# Mutations in an antibody Fv against a thioredoxin-related protein

The target was a thioredoxin-related protein from Rhodobacterales.

Target sequence: MLFTRRFLLTALGAATVASGLSVGPAKAQASATQVPKGLVLVMFEQQGCPYCAAWNRDVGPTYSKTKEGQAAPLYRRDIHDPIPSGMKLTSPPQFTPTFVLLEDGTEVGRIQGYPGADFFWALLDGLLKKTKAAPPKA

Starting Fv: VH: QVQLVQSGAEVKKPGASVKVSCKASGYTFTKHTIHWVRQAPGQGLEWMGRIYPLSGSTKYAPRLQDRVTMTRDTSTSTVYMELSSLRSEDTAVYYCARRNHDGIDYWGQGTTVTVSS VL: DVVMTQSPLSLPVTLGQPASISCKSSQSLLFPEGINFLNWFQQRPGQSPRRLIYWASNRDSGVPDRFSGSGSGTDFTLKISRVEAEDVGVYYCMQDLFEPATFGQGTRLEIK

Computed backbone of the complex, before any changes:
Amino acid sequence: MLFTRRFLLTALGAATVASGLSVGPAKAQASATQVPKGLVLVMFEQQGCPYCAAWNRDVGPTYSKTKEGQAAPLYRRDIHDPIPSGMKLTSPPQFTPTFVLLEDGTEVGRIQGYPGADFFWALLDGLLKKTKAAPPKA
Amino acid sequence: QVQLVQSGAEVKKPGASVKVSCKASGYTFTKHTIHWVRQAPGQGLEWMGRIYPLSGSTKYAPRLQDRVTMTRDTSTSTVYMELSSLRSEDTAVYYCARRNHDGIDYWGQGTTVTVSS
Amino acid sequence: DVVMTQSPLSLPVTLGQPASISCKSSQSLLFPEGINFLNWFQQRPGQSPRRLIYWASNRDSGVPDRFSGSGSGTDFTLKISRVEAEDVGVYYCMQDLFEPATFGQGTRLEIK
């Protein structure tokens, strides 16, 4: 009977998954080509990011169907891509995932990291309260 | 105000399965993960896994992943933990616990599961 | 898995005296914004665990101010400034930055 106790780890391998929302990497990539008007949530991500993979499993499949997701649609960007000139960020994102709430291209605030869905929702709801388009919770 | 109410004590024979329920109230059920933690008599706390109710996404402790299944019913705000192929060392108190953005903050009352000959 | 190591495992204390419990993590629990994902729980005899401290140093609502937490990264401490009779029980540290979440072995506090 073999067992691997000390298996690892610092498994840094994670994948960006453009899964759960509706479906296709095409929608995420199309959303990254311009700075959209209105309220949007930009997810800065990268291949091999375990916390990005966790968000994609936990929240990604249902985000667009929530009140928060309808108020602030998700756009995905690779953290290594150049920042479009119309995207006014407080600072360049330093790690993944970083979620930046934009209102008409200007950063309202950000969520750095993903240690769980409860953390994500609490911080997003706090940021949304700073905007005119904030949805009621639940 | 936040409450997690678990199903009652169970006595099982080796090889059976047990399914424990945890009904949540007093908060937005779909915005928080629910964790399961067990405690064998006289022993410490062992994390078993967690479920995120909105998507149903789960993560299990590697030692248990072949035997544990977590599910939820969003219409009743209830999560379930099922442990199969029970052994005597599975005798424990089983807790559900809510995670808030600052960590686990509320625990259920515990469900005693006794696996005996 | 992240290993959480508590010391001491048994802590007899005279009423009114201070108590201190160490918790060490095999990996840093420090997250951006200066958040340490380290919690302390108290479990009184026959009861469910109760949270005392979250994010290493923040006292939970309803927890007496004689309890305090400190530390960052891999080294954390829970202190009780004056032990009272109702403090008898087992104290656990827990990390939940990494999955699987993991607990320390527990420290049994007793009045001597």

The site combined helical target residues, including Asp58, Glu68, Asp118, Phe119 and Trp121, with strand residue Gln112 and the loop around Pro115. Numbering is sequential along each chain, and binder residues are marked heavy or light. All structures and binding changes were computed by a model that assessed predicted interfaces; none was measured. Each design was made from, and compared with, the best so far, called the incumbent.

## Heavy His32Asn

Heavy His32Asn was expected to lower affinity for the target. Histidine and asparagine at this CDR-H1 position both only grazed target Asp118, so the contacts did not explain the loss. The starting Fv remained the incumbent.

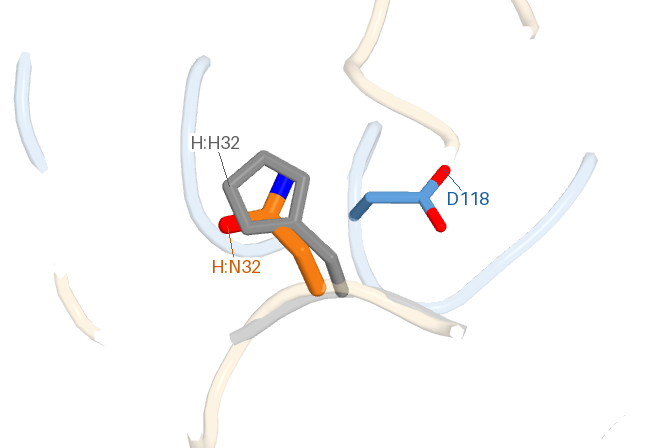
Heavy His32Asn beside target Asp118, with the old side chain gray, the new one orange and the target blue. Each close-up shows one of several predicted models, with close polar atoms joined by dashes; a bond that most other predictions lack is treated as absent in the text.

## Heavy Lys31Arg

Predicted binding of heavy Lys31Arg was stronger than the incumbent's. In CDR-H1, lysine had formed salt bridges with target Glu68 and Asp125 and rested against Trp121. Arginine kept Glu68 and Trp121 but gave up Asp125, while light Phe31 and Pro32 gained packing against target Gln112. Its flat guanidinium group may suit a spot between a carboxylate and an aromatic ring. The mutation was carried forward.

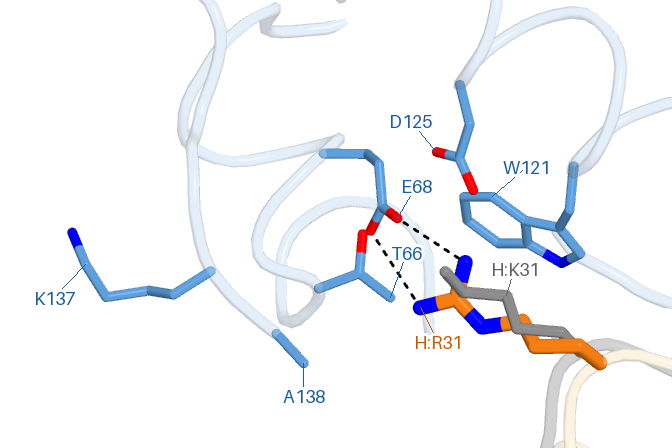
Heavy Lys31Arg with target Glu68, Trp121 and Asp125.

## Heavy Asn100Tyr

With heavy Asn100Tyr, modelled affinity decreased sharply. Neither side chain at this CDR-H3 position made more than marginal contact with target Asp118. The bulky ring may have disturbed the loop, although the contacts showed no cause. The mutation was dropped.

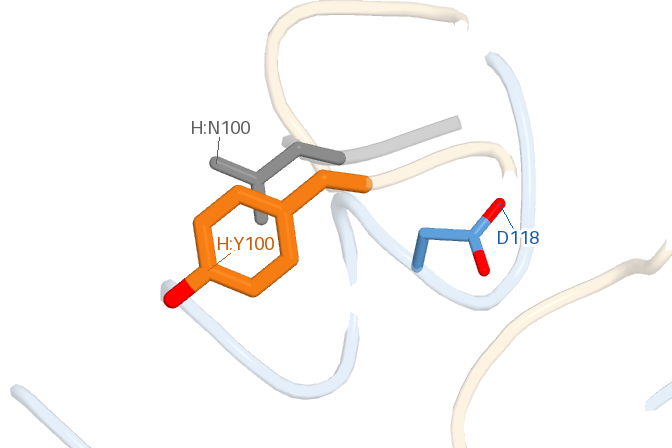
Heavy Asn100Tyr near target Asp118.

## Heavy Asn100Asp

Heavy Asn100Asp was expected to weaken binding. Contact with target Asp118 stayed minimal, and light Glu33 lost its hydrogen bond to target Gln112. Repulsion between aspartates could have contributed, but would not explain the tyrosine result; a role for asparagine in shaping CDR-H3 would fit both. Asparagine was retained.

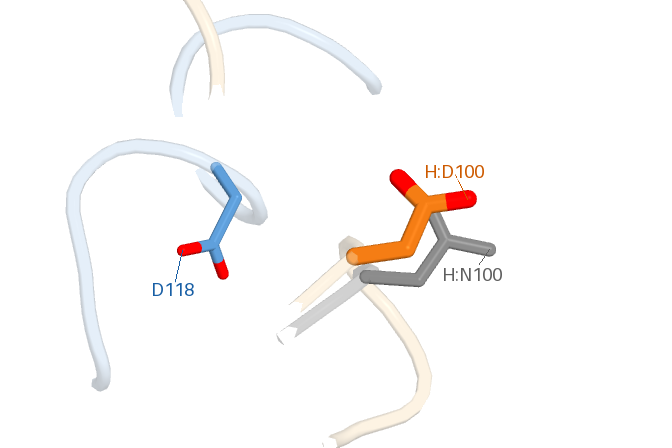
Heavy Asn100Asp near target Asp118.

## Heavy Arg31Ile/light Asp96Ile

For heavy Arg31Ile/light Asp96Ile, computed binding was far weaker than the incumbent's. The arginine had engaged target Glu68 and Trp121, whereas the CDR-L3 aspartate only brushed target Pro115. The variant could not be placed reliably on the target and was discarded. Removal of the salt bridge was a plausible cause, but this design did not separate the two mutations.

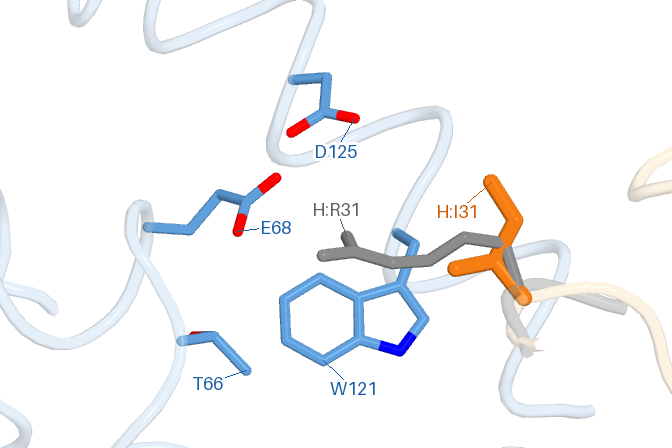
Heavy Arg31Ile, laid onto the earlier design's pose, with target Glu68, Trp121 and Asp125.

## Heavy Tyr52Phe

With heavy Tyr52Phe, predicted affinity increased. The CDR-H2 tyrosine had lain against target Asp58 and Ala117 and hydrogen-bonded to Trp121. Phenylalanine, lacking the hydroxyl, contacted Ala117 and Trp121 through packing alone, and heavy His101 lost its contact with target Phe119. The alanine and tryptophan patch apparently preferred a wholly nonpolar ring. This design became the incumbent.

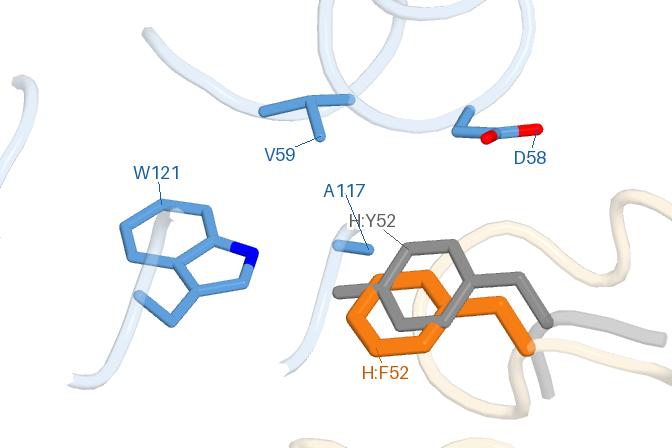
Heavy Tyr52Phe among target Asp58, Ala117 and Trp121.

## Light Phe31Ser/Phe98Thr

Light Phe31Ser/Phe98Thr was expected to reduce affinity greatly. Light Phe31 in CDR-L1 had covered target Gly113 and Pro115, while light Phe98 in CDR-L3 scarcely reached target Tyr51. No dependable binding geometry emerged. Serine cannot offer the broad face that a ring presents to glycine and proline, though either mutation could have contributed. Both phenylalanines were kept.

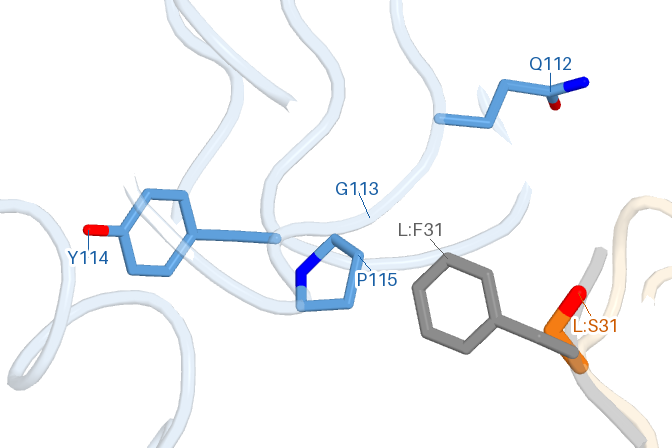
Light Phe31Ser, placed on the earlier design's pose, with target Gln112, Gly113, Tyr114 and Pro115.

## Heavy Ser57Ile/His101Val

Modelled binding of heavy Ser57Ile/His101Val was much weaker than the incumbent's. In CDR-H2, serine had touched and hydrogen-bonded to target Asp58; isoleucine instead leaned on target Arg57. In CDR-H3, valine kept histidine's contact with target Ala122 and added Phe119. Heavy Ser55 also lost its bond to the target Asp58 backbone, and light Ile35 its contact with target Phe119. The lost hydrogen bonds may have outweighed the new packing, but neither mutation was tested alone. Both were dropped.

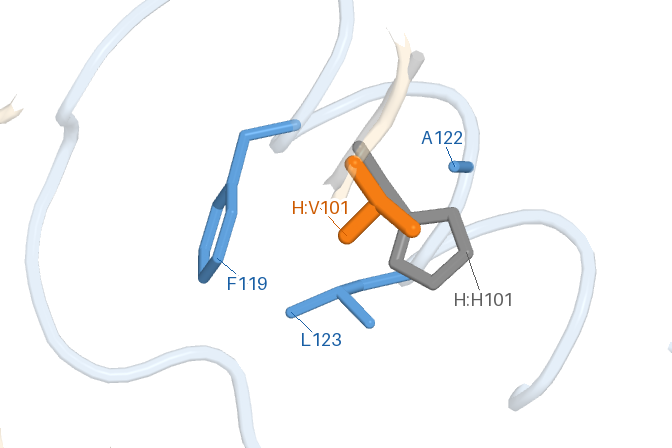
Heavy His101Val with target Phe119, Ala122 and Leu123, the old binder laid onto the new pose.

## Heavy Ser55Leu

With heavy Ser55Leu, computed affinity fell far below the incumbent's. This CDR-H2 serine had hydrogen-bonded to the backbone of target Asp58, and the leucine variant's placement was too uncertain to assign contacts. Such a close approach to the backbone probably required a small polar side chain. Serine stayed.

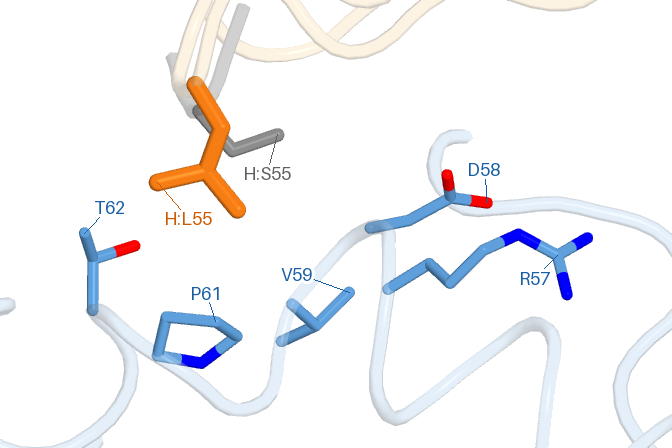
Heavy Ser55Leu with target Arg57, Asp58, Pro61 and Thr62.

## Heavy Arg31Leu

Heavy Arg31Leu was expected to lower affinity substantially. Arginine had paired with target Glu68 and lain against Trp121, whereas leucine yielded no trustworthy model of the complex. As a single mutation, it suggested that hydrophobic bulk could not replace a long, positively charged side chain here. The incumbent was unchanged.

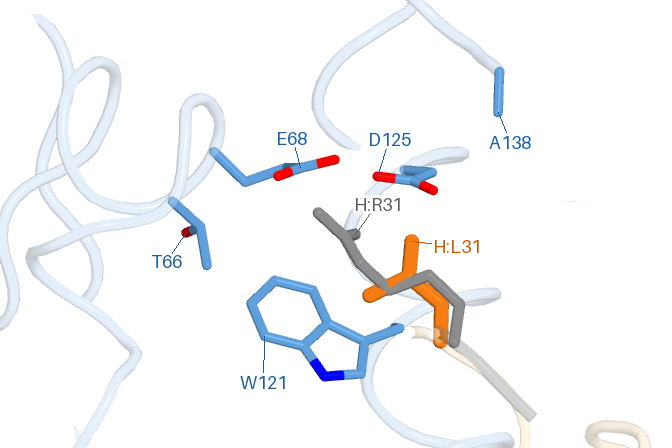
Heavy Arg31Leu with target Glu68, Trp121 and Asp125.

## Heavy His101Asp/light Asp96Tyr

The heavy His101Asp/light Asp96Tyr design was predicted to bind far more weakly than the incumbent. Histidine had rested on target Ala122, and the light-chain aspartate had hardly met target Pro115. The variant's orientation on the target was unresolved. A carboxylate beside a nonpolar helix face or crowding by the new tyrosine could have been responsible. Neither mutation was adopted.

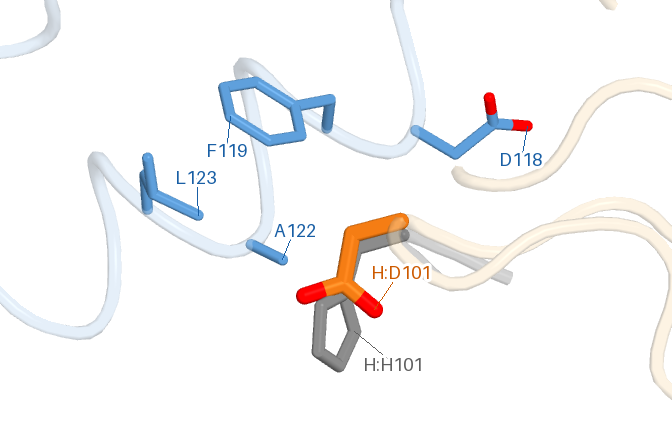
Heavy His101Asp, superimposed on the earlier design's pose, with target Asp118, Phe119, Ala122 and Leu123.

## Heavy Arg31Lys/His101Leu

With heavy Arg31Lys/His101Leu, modelled affinity decreased steeply. Lysine kept the contacts with target Glu68 and Trp121 and restored the Asp125 salt bridge, while leucine reached target Phe119 as well as Ala122. Packing was lost between heavy Ser57 and target Asp58, and between light Ile35 and target Phe119. Lysine had already fared worse than arginine, so the reversion probably contributed; leucine's share was unknown. The design was set aside.

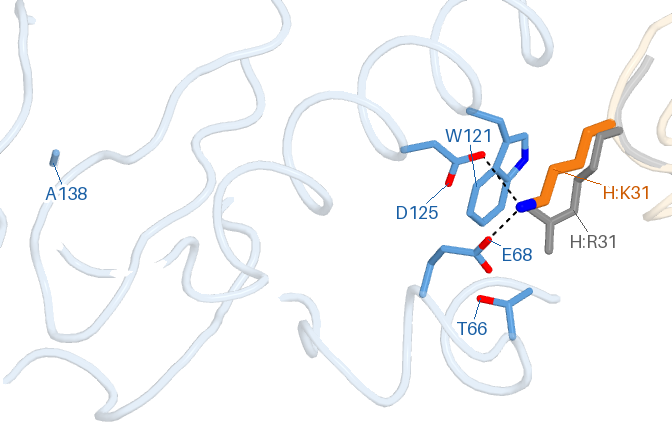
Heavy Arg31Lys with target Glu68, Trp121 and Asp125.

## Heavy Arg31Val

Heavy Arg31Val was expected to cause a large loss of affinity. The Fv adopted a different pose, with valine against target loop residues Thr62 and Thr66 in place of arginine's partners, Glu68 and Trp121. Like the leucine result, this suggested that the salt bridge helped orient the binder. Arginine was retained.

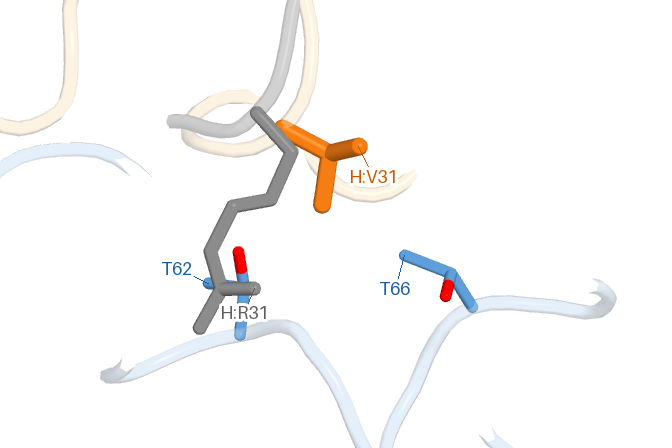
Heavy Arg31Val with target Thr62 and Thr66, the old binder overlaid on the new pose.

## Heavy Phe52Leu

For heavy Phe52Leu, predicted binding was far weaker than the incumbent's. Leucine kept target Ala117 and picked up Asp58, but no longer met Trp121. Tyrosine and phenylalanine had both engaged that tryptophan, suggesting that an aromatic ring supplied the necessary reach and shape. Phenylalanine remained.

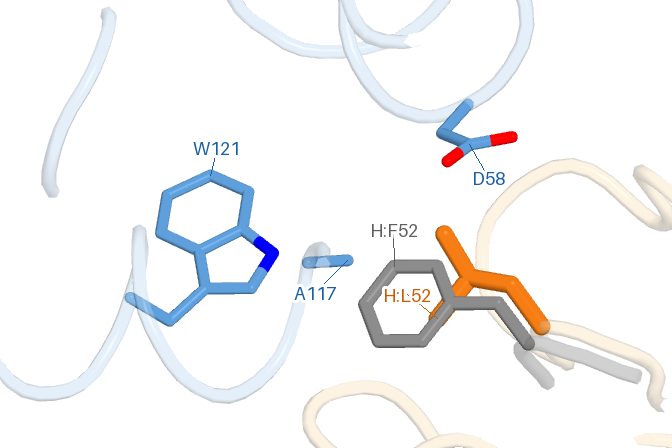
Heavy Phe52Leu among target Asp58, Ala117 and Trp121.

## Heavy Thr58Ile/His101Lys

With heavy Thr58Ile/His101Lys, computed affinity increased relative to the incumbent. Heavy position 58, in CDR-H2, had no persistent target contact before or after. Lysine retained histidine's contact with target Ala122 and added Phe119, plausibly through its methylene chain. Valine and leucine had made the same contacts in unfavorable pairs, so this packing alone did not explain the gain, and an indirect effect of heavy Ile58 remained possible. Both mutations were carried forward.

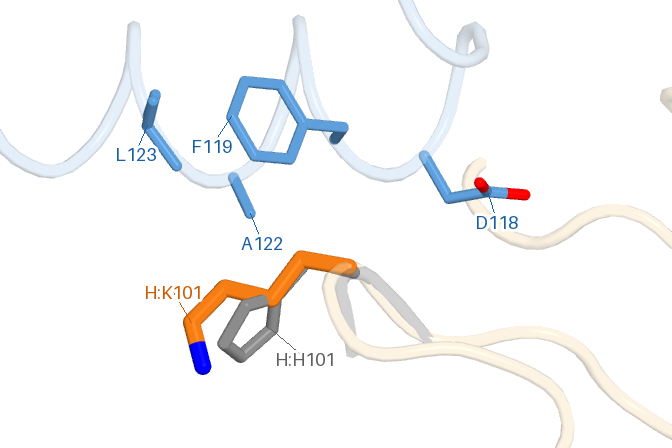
Heavy His101Lys with target Asp118, Phe119, Ala122 and Leu123.

## Heavy Lys31Arg/Tyr52Phe/Thr58Ile/His101Lys

The best design overall combined these mutations with an unchanged light chain. Its predicted binding was far stronger than that of the starting Fv, and its interface was modelled with confidence.

Final Fv: VH: QVQLVQSGAEVKKPGASVKVSCKASGYTFTRHTIHWVRQAPGQGLEWMGRIFPLSGSIKYAPRLQDRVTMTRDTSTSTVYMELSSLRSEDTAVYYCARRNKDGIDYWGQGTTVTVSS VL: DVVMTQSPLSLPVTLGQPASISCKSSQSLLFPEGINFLNWFQQRPGQSPRRLIYWASNRDSGVPDRFSGSGSGTDFTLKISRVEAEDVGVYYCMQDLFEPATFGQGTRLEIK

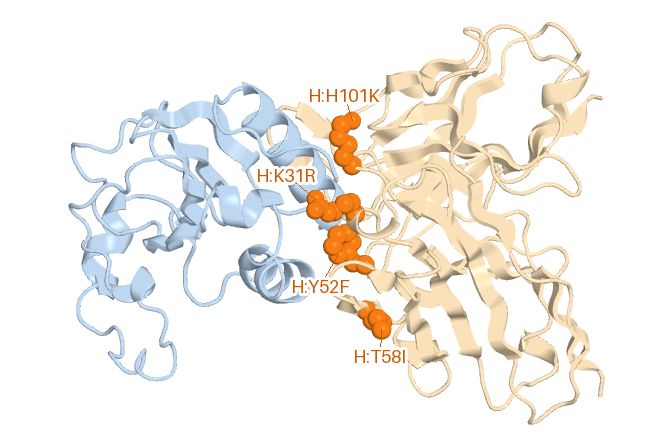
The whole final complex, with the target pale blue, the binder pale orange and side chains that differ from the start as orange spheres.

## What the target wants from a binder

The predictions favored polar partners for the target's acidic residues. Heavy Arg31 paired with target Glu68, and heavy Arg99 and Thr33 held target Asp118. Heavy Arg50 formed a salt bridge with target Asp58, supported by hydrogen bonds from the small heavy Ser55 and Ser57. Heavy Thr33, Arg50 and Arg99 were never varied, so their importance was inferred from contacts alone.

On the nonpolar surfaces, the predictions favored aromatic rings: heavy Phe52 against target Ala117 and Trp121 and, on less direct evidence, light Phe31 and Phe37 over target Pro115 and Phe119. Light Glu33 added a hydrogen bond to target Gln112. Lysine at heavy 101, against target Phe119 and Ala122, was favored together with heavy Ile58, although neither could be credited separately.

The predictions argued against aliphatic residues at heavy 31, leucine at heavy 52 or 55, and the tested replacements of heavy His32 and Asn100, which were costly even though those residues hardly contacted the target.